Side-chain swaps in a minibinder against a SpoVT-AbrB domain protein

The target is a SpoVT-AbrB domain-containing protein from Bacillaceae.

Target sequence: MTLLKKIDHTGRITLPKDLCGKFGLKKDDQVEITHDEQFIKIRKHQPEFVCAVTGKITDQGQTIGNAFISFEGIEQILQEQEHLKEKEKEKK

Starting binder sequence: GPRRRLSKAALRRLIRLFEDNIRQYARMLARRDDMSPAERAAILARMRLHQSPLPNMREGLRNP

Modelled complex:
Amino acid sequence: MTLLKKIDHTGRITLPKDLCGKFGLKKDDQVEITHDEQFIKIRKHQPEFVCAVTGKITDQGQTIGNAFISFEGIEQILQEQEHLKEKEKEKK
Amino acid sequence: GPRRRLSKAALRRLIRLFEDNIRQYARMLARRDDMSPAERAAILARMRLHQSPLPNMREGLRNP
């Protein structure tokens, strides 16, 4: 179903709430605006960062203090702790 | 997004996790006198990997 919207004198257009909900756009989210010859394309901006633990580039992670650590990186550190605990028990 | 930041309590727990792993690796280096150069280098690399994000993680505790 096609929606018709007017662009105002400063180039603003309101994105419908239903469309924002569908694409996970919330107040203060950034969007990337690109285009081709026929269309203006808008997508949610999801910054990608380098994980301080794995070295991989991903958007799947957490800012922890001022460092970025991916969910995979957190899991590796937790598994590593468990392995170190098991090695400590085996040193008897 | 704003849900990507941890509470200071959770941040402290993660810092301690990294520090605990570093301490355990240091104990391994101190105890094992039969360690090959390759094994020693691997442990040092794991220690450095844990150490690298700690200054930035600790900076998060100082932010208001």

All structures and binding outcomes described here come from computation, and none has been measured.

Problem: What does Y25E, in the binder's first helix, do to predicted binding?

Solution: Predicted binding is reduced. Tyr25 hydrogen bonds to the target's Glu80 and rests against both Glu80 and Leu84, whereas the mutant cannot be placed reliably on the target. Glutamate gives up the aromatic ring and would bring a negative charge close to Glu80, and either could be responsible. The starting binder remains the parent sequence.

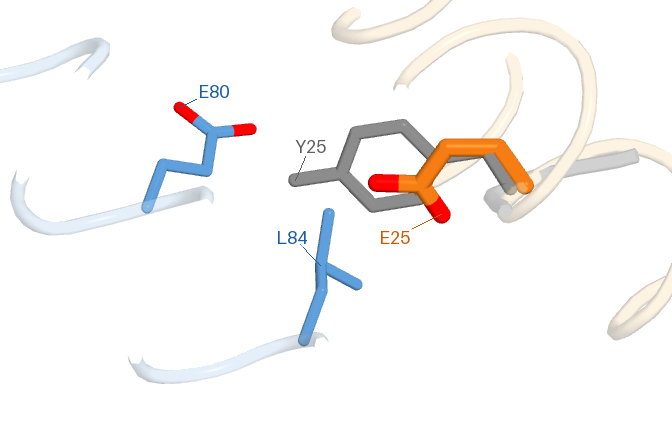
Y25E laid onto the parent's pose, with the old side chain in gray, the new one in orange and target residues Glu80 and Leu84 in blue. Only one of the repeated predictions is pictured each time, with dashes for its possible hydrogen bonds; some don't hold up in repeat predictions, and the text doesn't count them.

Problem: How does the binder fare with R31E, a charge reversal further along the first helix?

Solution: Predicted binding is essentially unchanged. Arg31 lies against the target's Lys91, positive beside positive, while Glu31 sits near the target's Glu88, negative beside negative. The swap may simply trade one repulsion for another, and it is not kept.

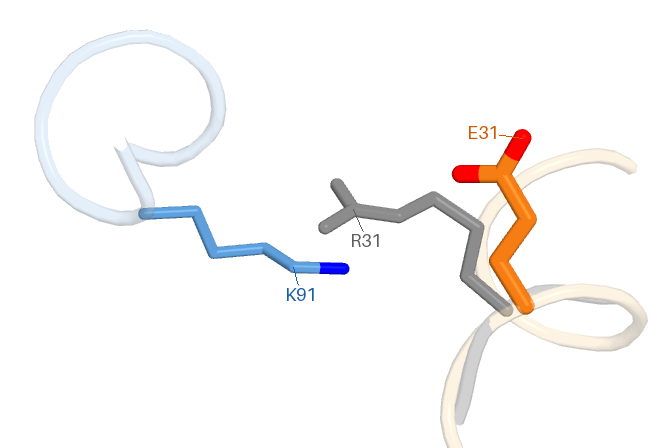
R31E and target residue Lys91, with the parent laid onto the mutant's pose.

Problem: What follows from P53I in the binder's second helix?

Solution: Predicted binding is greatly improved. Pro53 touches only Ala52 of the target, but Ile53 reaches both Ala52 and Val53. A larger hydrophobic side chain probably covers this nonpolar loop better, and removing proline may also steady the helix. The gain comes even though binder Leu11 loses contact with target Gly65, and binder Phe18 with target Val53 and Ile69. This mutant becomes the parent sequence.

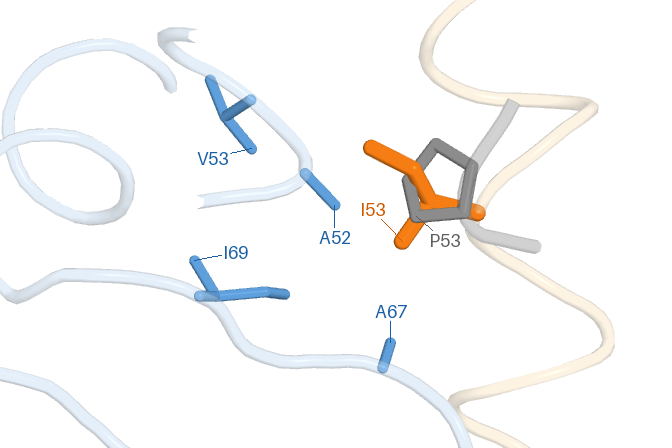
P53I with target residues Ala52, Val53, Ala67 and Ile69.

Problem: N21V puts a hydrophobic side chain in place of an amide in the binder's first helix. What is the result?

Solution: The swap reduces predicted binding. Asn21 lies against the target's Gln81 and Leu84, and Val21 keeps only Gln81. Elsewhere, binder Asp20 gains a hydrogen bond to target Gln81 and binder Tyr25 settles against target Glu80, but binder Gln24 loses its hydrogen bond to target Glu88 and binder Leu49 leaves target Val53. Branched, nonpolar valine may fit this partly polar stretch less well. Asn21 stays.

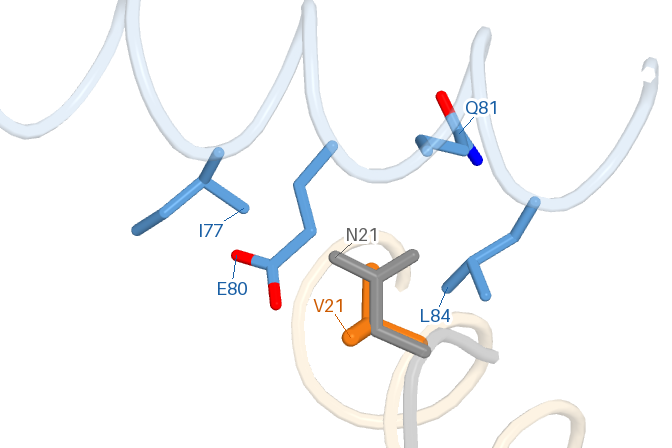
N21V with target residues Ile77, Glu80, Gln81 and Leu84.

Problem: How does the mutant with R46H, in the binder's second helix, compare with the parent sequence?

Solution: Its predicted binding is sharply reduced. Arg46 forms a salt bridge with the target's Glu80 and a hydrogen bond to its Gln76, and with histidine no dependable complex emerges. Histidine is shorter and mostly uncharged at neutral pH, so it probably cannot replace those interactions. The swap is dropped.

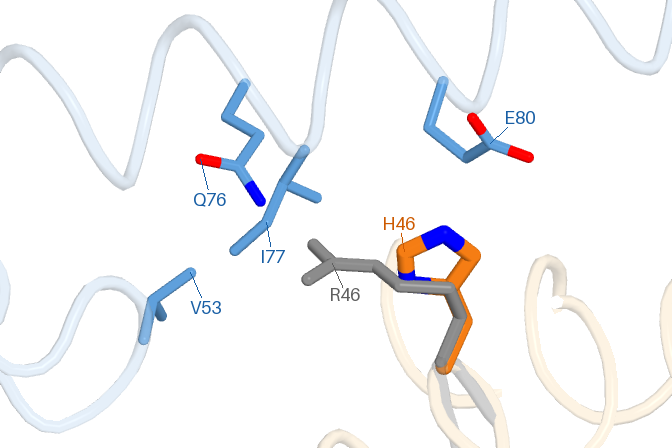
R46H with target residues Val53, Gln76, Ile77 and Glu80.

Problem: F18Y adds a hydroxyl to a ring in the binder's first helix. What effect does it have?

Solution: Predicted binding is greatly reduced. Phe18 presses against the target's Ile77, while the mutant's position on the target is uncertain. A likely reason is that the hydroxyl enters a hydrophobic spot with neither room nor a hydrogen-bonding partner for it. The parent sequence keeps phenylalanine.

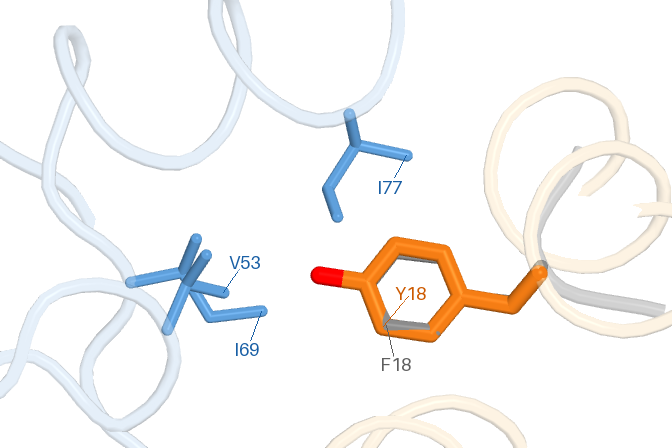
F18Y with target residues Val53, Ile69 and Ile77.

Problem: What happens with I53E in the binder's second helix?

Solution: There is a large reduction in predicted binding. Ile53 covers the target's Ala52 and Val53, and the glutamate mutant finds no convincing way to dock. Those nonpolar side chains offer nothing to offset a buried charge, which supports the idea that isoleucine helps through hydrophobic contact and not merely by replacing proline. Ile53 is retained.

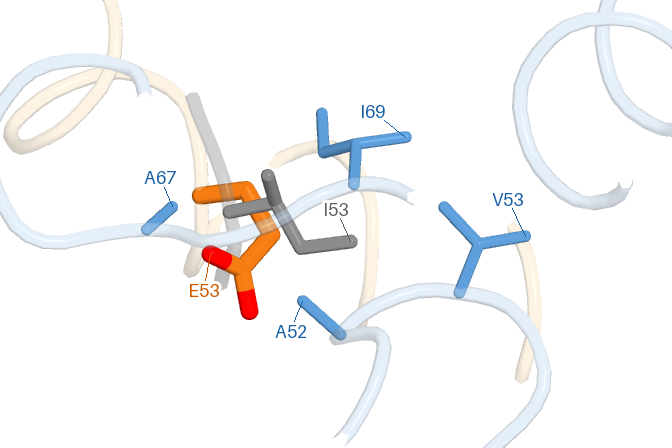
I53E laid onto the parent's pose, with target residues Ala52, Val53, Ala67 and Ile69.

Problem: What does R3S do in the loop at the binder's N terminus?

Solution: It leaves predicted binding about the same. Arg3 only grazes the target's Pro47, and Ser3 makes no lasting contact, so there seems to be little to lose. The hydrogen bond from binder Gln24 to target Glu88 also disappears, at no evident cost. The parent sequence stands.

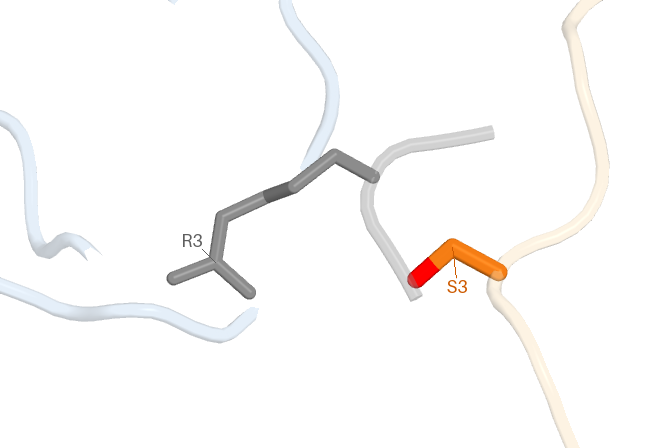
R3S with the parent laid onto the mutant's pose and no target residue near enough to draw.

Problem: How does predicted binding respond to N21R in the binder's first helix?

Solution: It is strongly reduced. Asn21 fits against Gln81 and Leu84 on the target's helix, but the arginine mutant has no well-defined placement. The long, charged side chain may crowd the two helices apart. Since valine also does worse, the site appears to prefer a compact polar residue, and asparagine is kept.

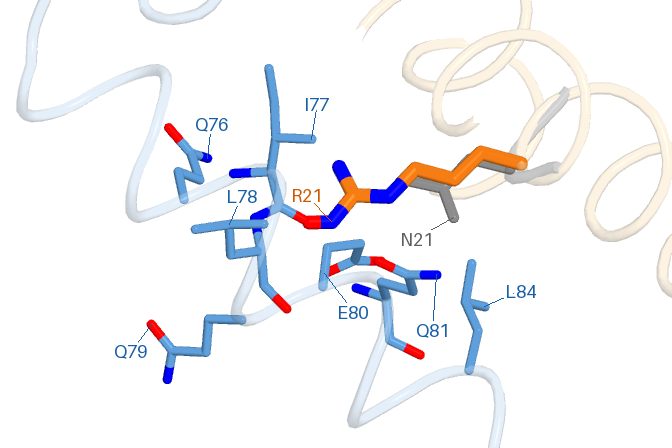
N21R with nearby target residues, including Ile77, Glu80, Gln81 and Leu84.

Problem: R46K exchanges one basic residue for another in the binder's second helix. How does this mutant do?

Solution: Predicted binding is greatly reduced. Lys46 keeps the salt bridge to the target's Glu80 but lacks arginine's hydrogen bond to Gln76, and added contact between binder Tyr25 and target Glu80 does not compensate. Taken with the histidine mutant, this suggests that arginine's reach and its broad, hydrogen-bonding guanidinium group matter beyond charge alone. Arg46 remains.

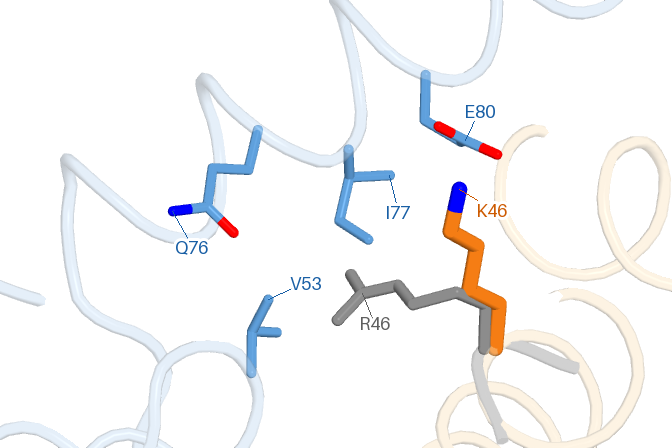
R46K with target residues Val53, Gln76, Ile77 and Glu80.

Problem: What comes of L49Y, also in the binder's second helix?

Solution: This swap heavily reduces predicted binding. Leu49 sits against the target's Val53, and with tyrosine the modelled complex becomes unreliable. The rigid ring and its polar tip may be too much to fit beside that target loop. The swap is not carried forward.

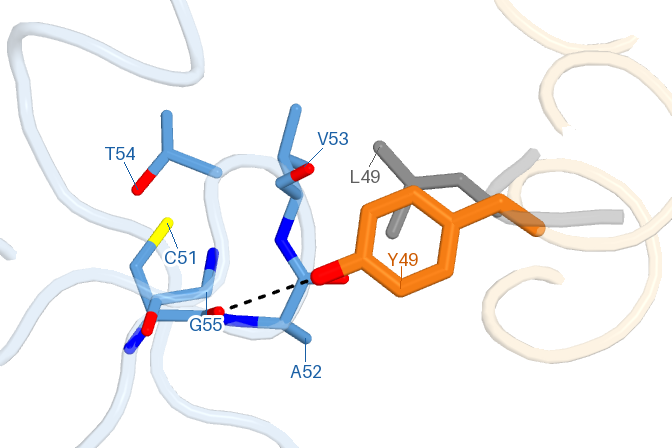
L49Y with target residues Cys51, Ala52, Val53, Thr54 and Gly55.

Problem: Where does L17F, in the binder's first helix, leave predicted binding?

Solution: It is much reduced. Leu17 nestles among the target's Ile77, Leu78 and Gln81, whereas the phenylalanine mutant yields no trustworthy arrangement. Both side chains are hydrophobic, so the size or flat shape of the ring is the likelier problem. The parent sequence is left as it is.

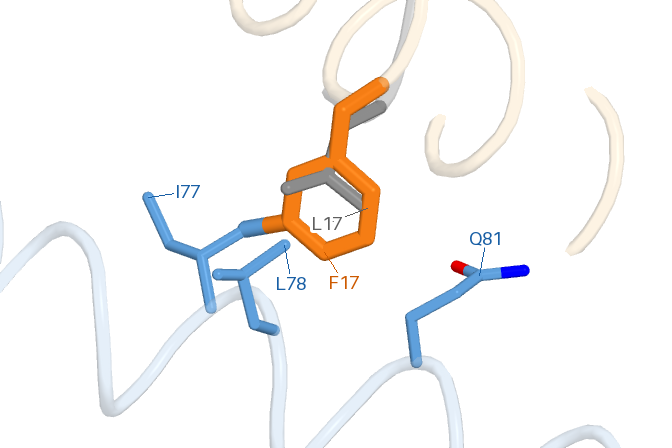
L17F with target residues Ile77, Leu78 and Gln81.

Problem: R27Q removes a positive charge from the binder's first helix. What is the outcome?

Solution: Predicted binding is more or less unchanged. Arg27 makes only glancing contact with the target's Glu88, and Gln27 has no consistent partner. The opposite charges seem too loosely paired in this parent sequence to contribute much. The swap is not adopted.

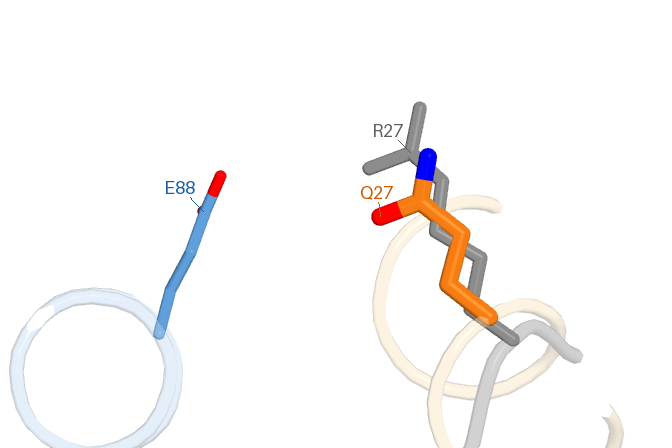
R27Q with target residue Glu88.

Problem: How does the binder do with L17V in its first helix?

Solution: Predicted binding is improved. Leu17 touches the target's Ile77, Leu78 and Gln81, while Val17 keeps Leu78 and Gln81 and gives up Ile77. The contacts alone do not explain the gain. With valine ahead of leucine and phenylalanine far behind, a reasonable inference is that space is tight and a smaller hydrophobic residue lets the helices sit together more comfortably. The parent sequence now carries L17V/P53I.

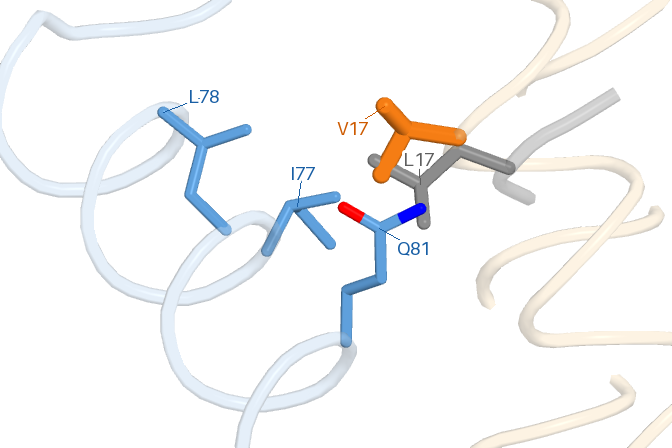
L17V with target residues Ile77, Leu78 and Gln81.

Problem: What is the effect of R3E, a charge reversal in the binder's N-terminal loop?

Solution: Predicted binding holds roughly level. In this parent sequence Arg3 just brushes the target's Gly61, and Glu3 has no stable contact. Binder Leu6 gains a backbone hydrogen bond to target Gln62 without clear benefit. As with serine, the side chain at this position appears to matter little, and Arg3 stays.

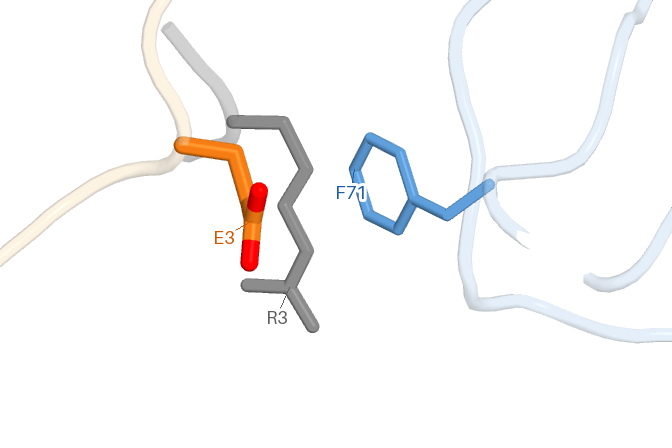
R3E and target residue Phe71, with the parent laid onto the mutant's pose.

Problem: L6G removes a side chain from the same binder loop. How does the mutant compare?

Solution: Its predicted binding is about unchanged. Leu6 leans on the target's Ile64, and Gly6 makes no persistent contact, while binder Asp20 gains a hydrogen bond to target Gln81. Either the leucine contact is worth little or the new bond offsets its loss, and this mutant cannot tell the two apart. Leu6 is kept.

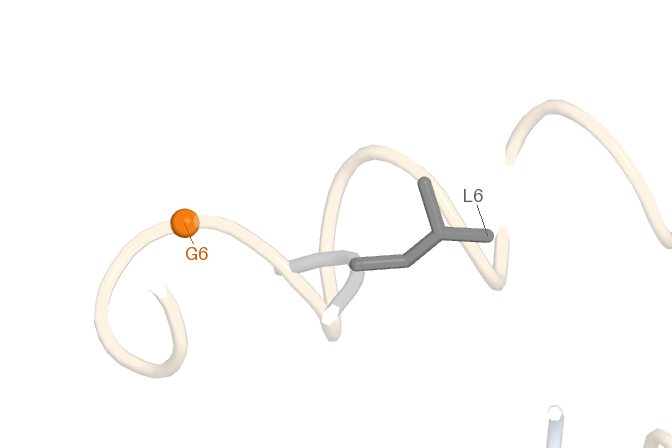
L6G with the parent laid onto the mutant's pose and no target residue close enough to show.

Problem: What does D34Q do in the loop between the binder's helices?

Solution: Predicted binding shows no real change. Neither Asp34 nor Gln34 stays in touch with the target, which probably explains why removing the charge makes so little difference. The parent sequence carries on with aspartate.

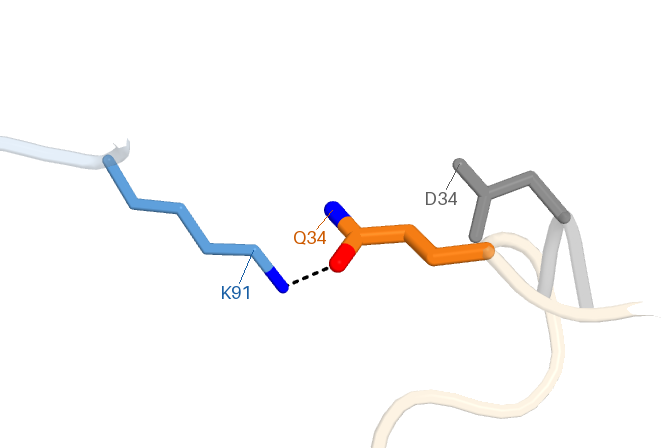
D34Q with target residue Lys91.

Problem: How does M57L, in the binder's second helix, affect predicted binding?

Solution: The swap improves it and is kept. Met57 contacts the target's Ile64 and Ile69, and Leu57 only Ile64. The N-terminal loop also changes partners: binder Arg3 meets target Phe71, and binder Leu6 moves from target Ile64 to Ile74 and gains a backbone hydrogen bond to target Gln62. The backbone-to-backbone hydrogen bond between binder Asn56 and target Asn66 is lost. The benefit may come from leucine's lower flexibility or from these shifts, and the contacts do not settle which.

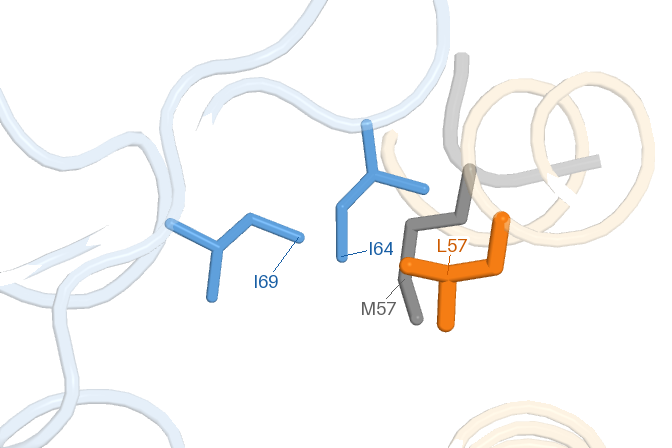
M57L with target residues Ile64 and Ile69.

The best design in the series is L17V/P53I/M57L. Its predicted binding is greatly improved over the starting binder, and its interface is modelled with confidence.

Final binder sequence: GPRRRLSKAALRRLIRVFEDNIRQYARMLARRDDMSPAERAAILARMRLHQSILPNLREGLRNP

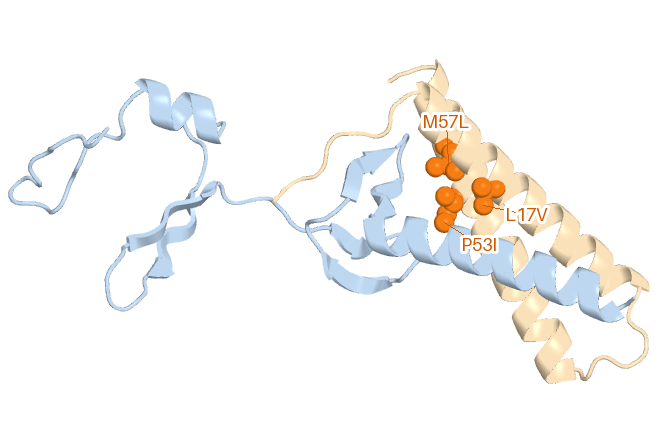
The whole final complex, with the target in pale blue, the binder in pale orange and the side chains that differ from the start as orange spheres.

Against this target, the predictions favor hydrophobic side chains of closely matched size. The largest gain comes from isoleucine at binder position 53, over the target's Ala52 and Val53. Valine suits position 17, against target Leu78 and Gln81, and leucine suits position 57, against target Ile64. Binder Phe18 on target Ile77 is worth keeping, as is binder Leu49, although its contact with target Val53 is absent from the final model.

The predictions also favor particular polar groups along the target's helix. Binder Arg46 and Tyr25 engage target Glu80 through a salt bridge and a hydrogen bond, respectively. Compact binder Asn21 fits against target Gln81 and Leu84, and in the final model it hydrogen bonds to the backbone of target Ile77.

The swaps to avoid in the binder are glutamate at 25 or 53, phenylalanine at 17, tyrosine at 18 or 49, valine or arginine at 21, and histidine or even lysine at 46. Positions 3, 6, 27, 31 and 34 accept the swaps tried with little change in predicted binding.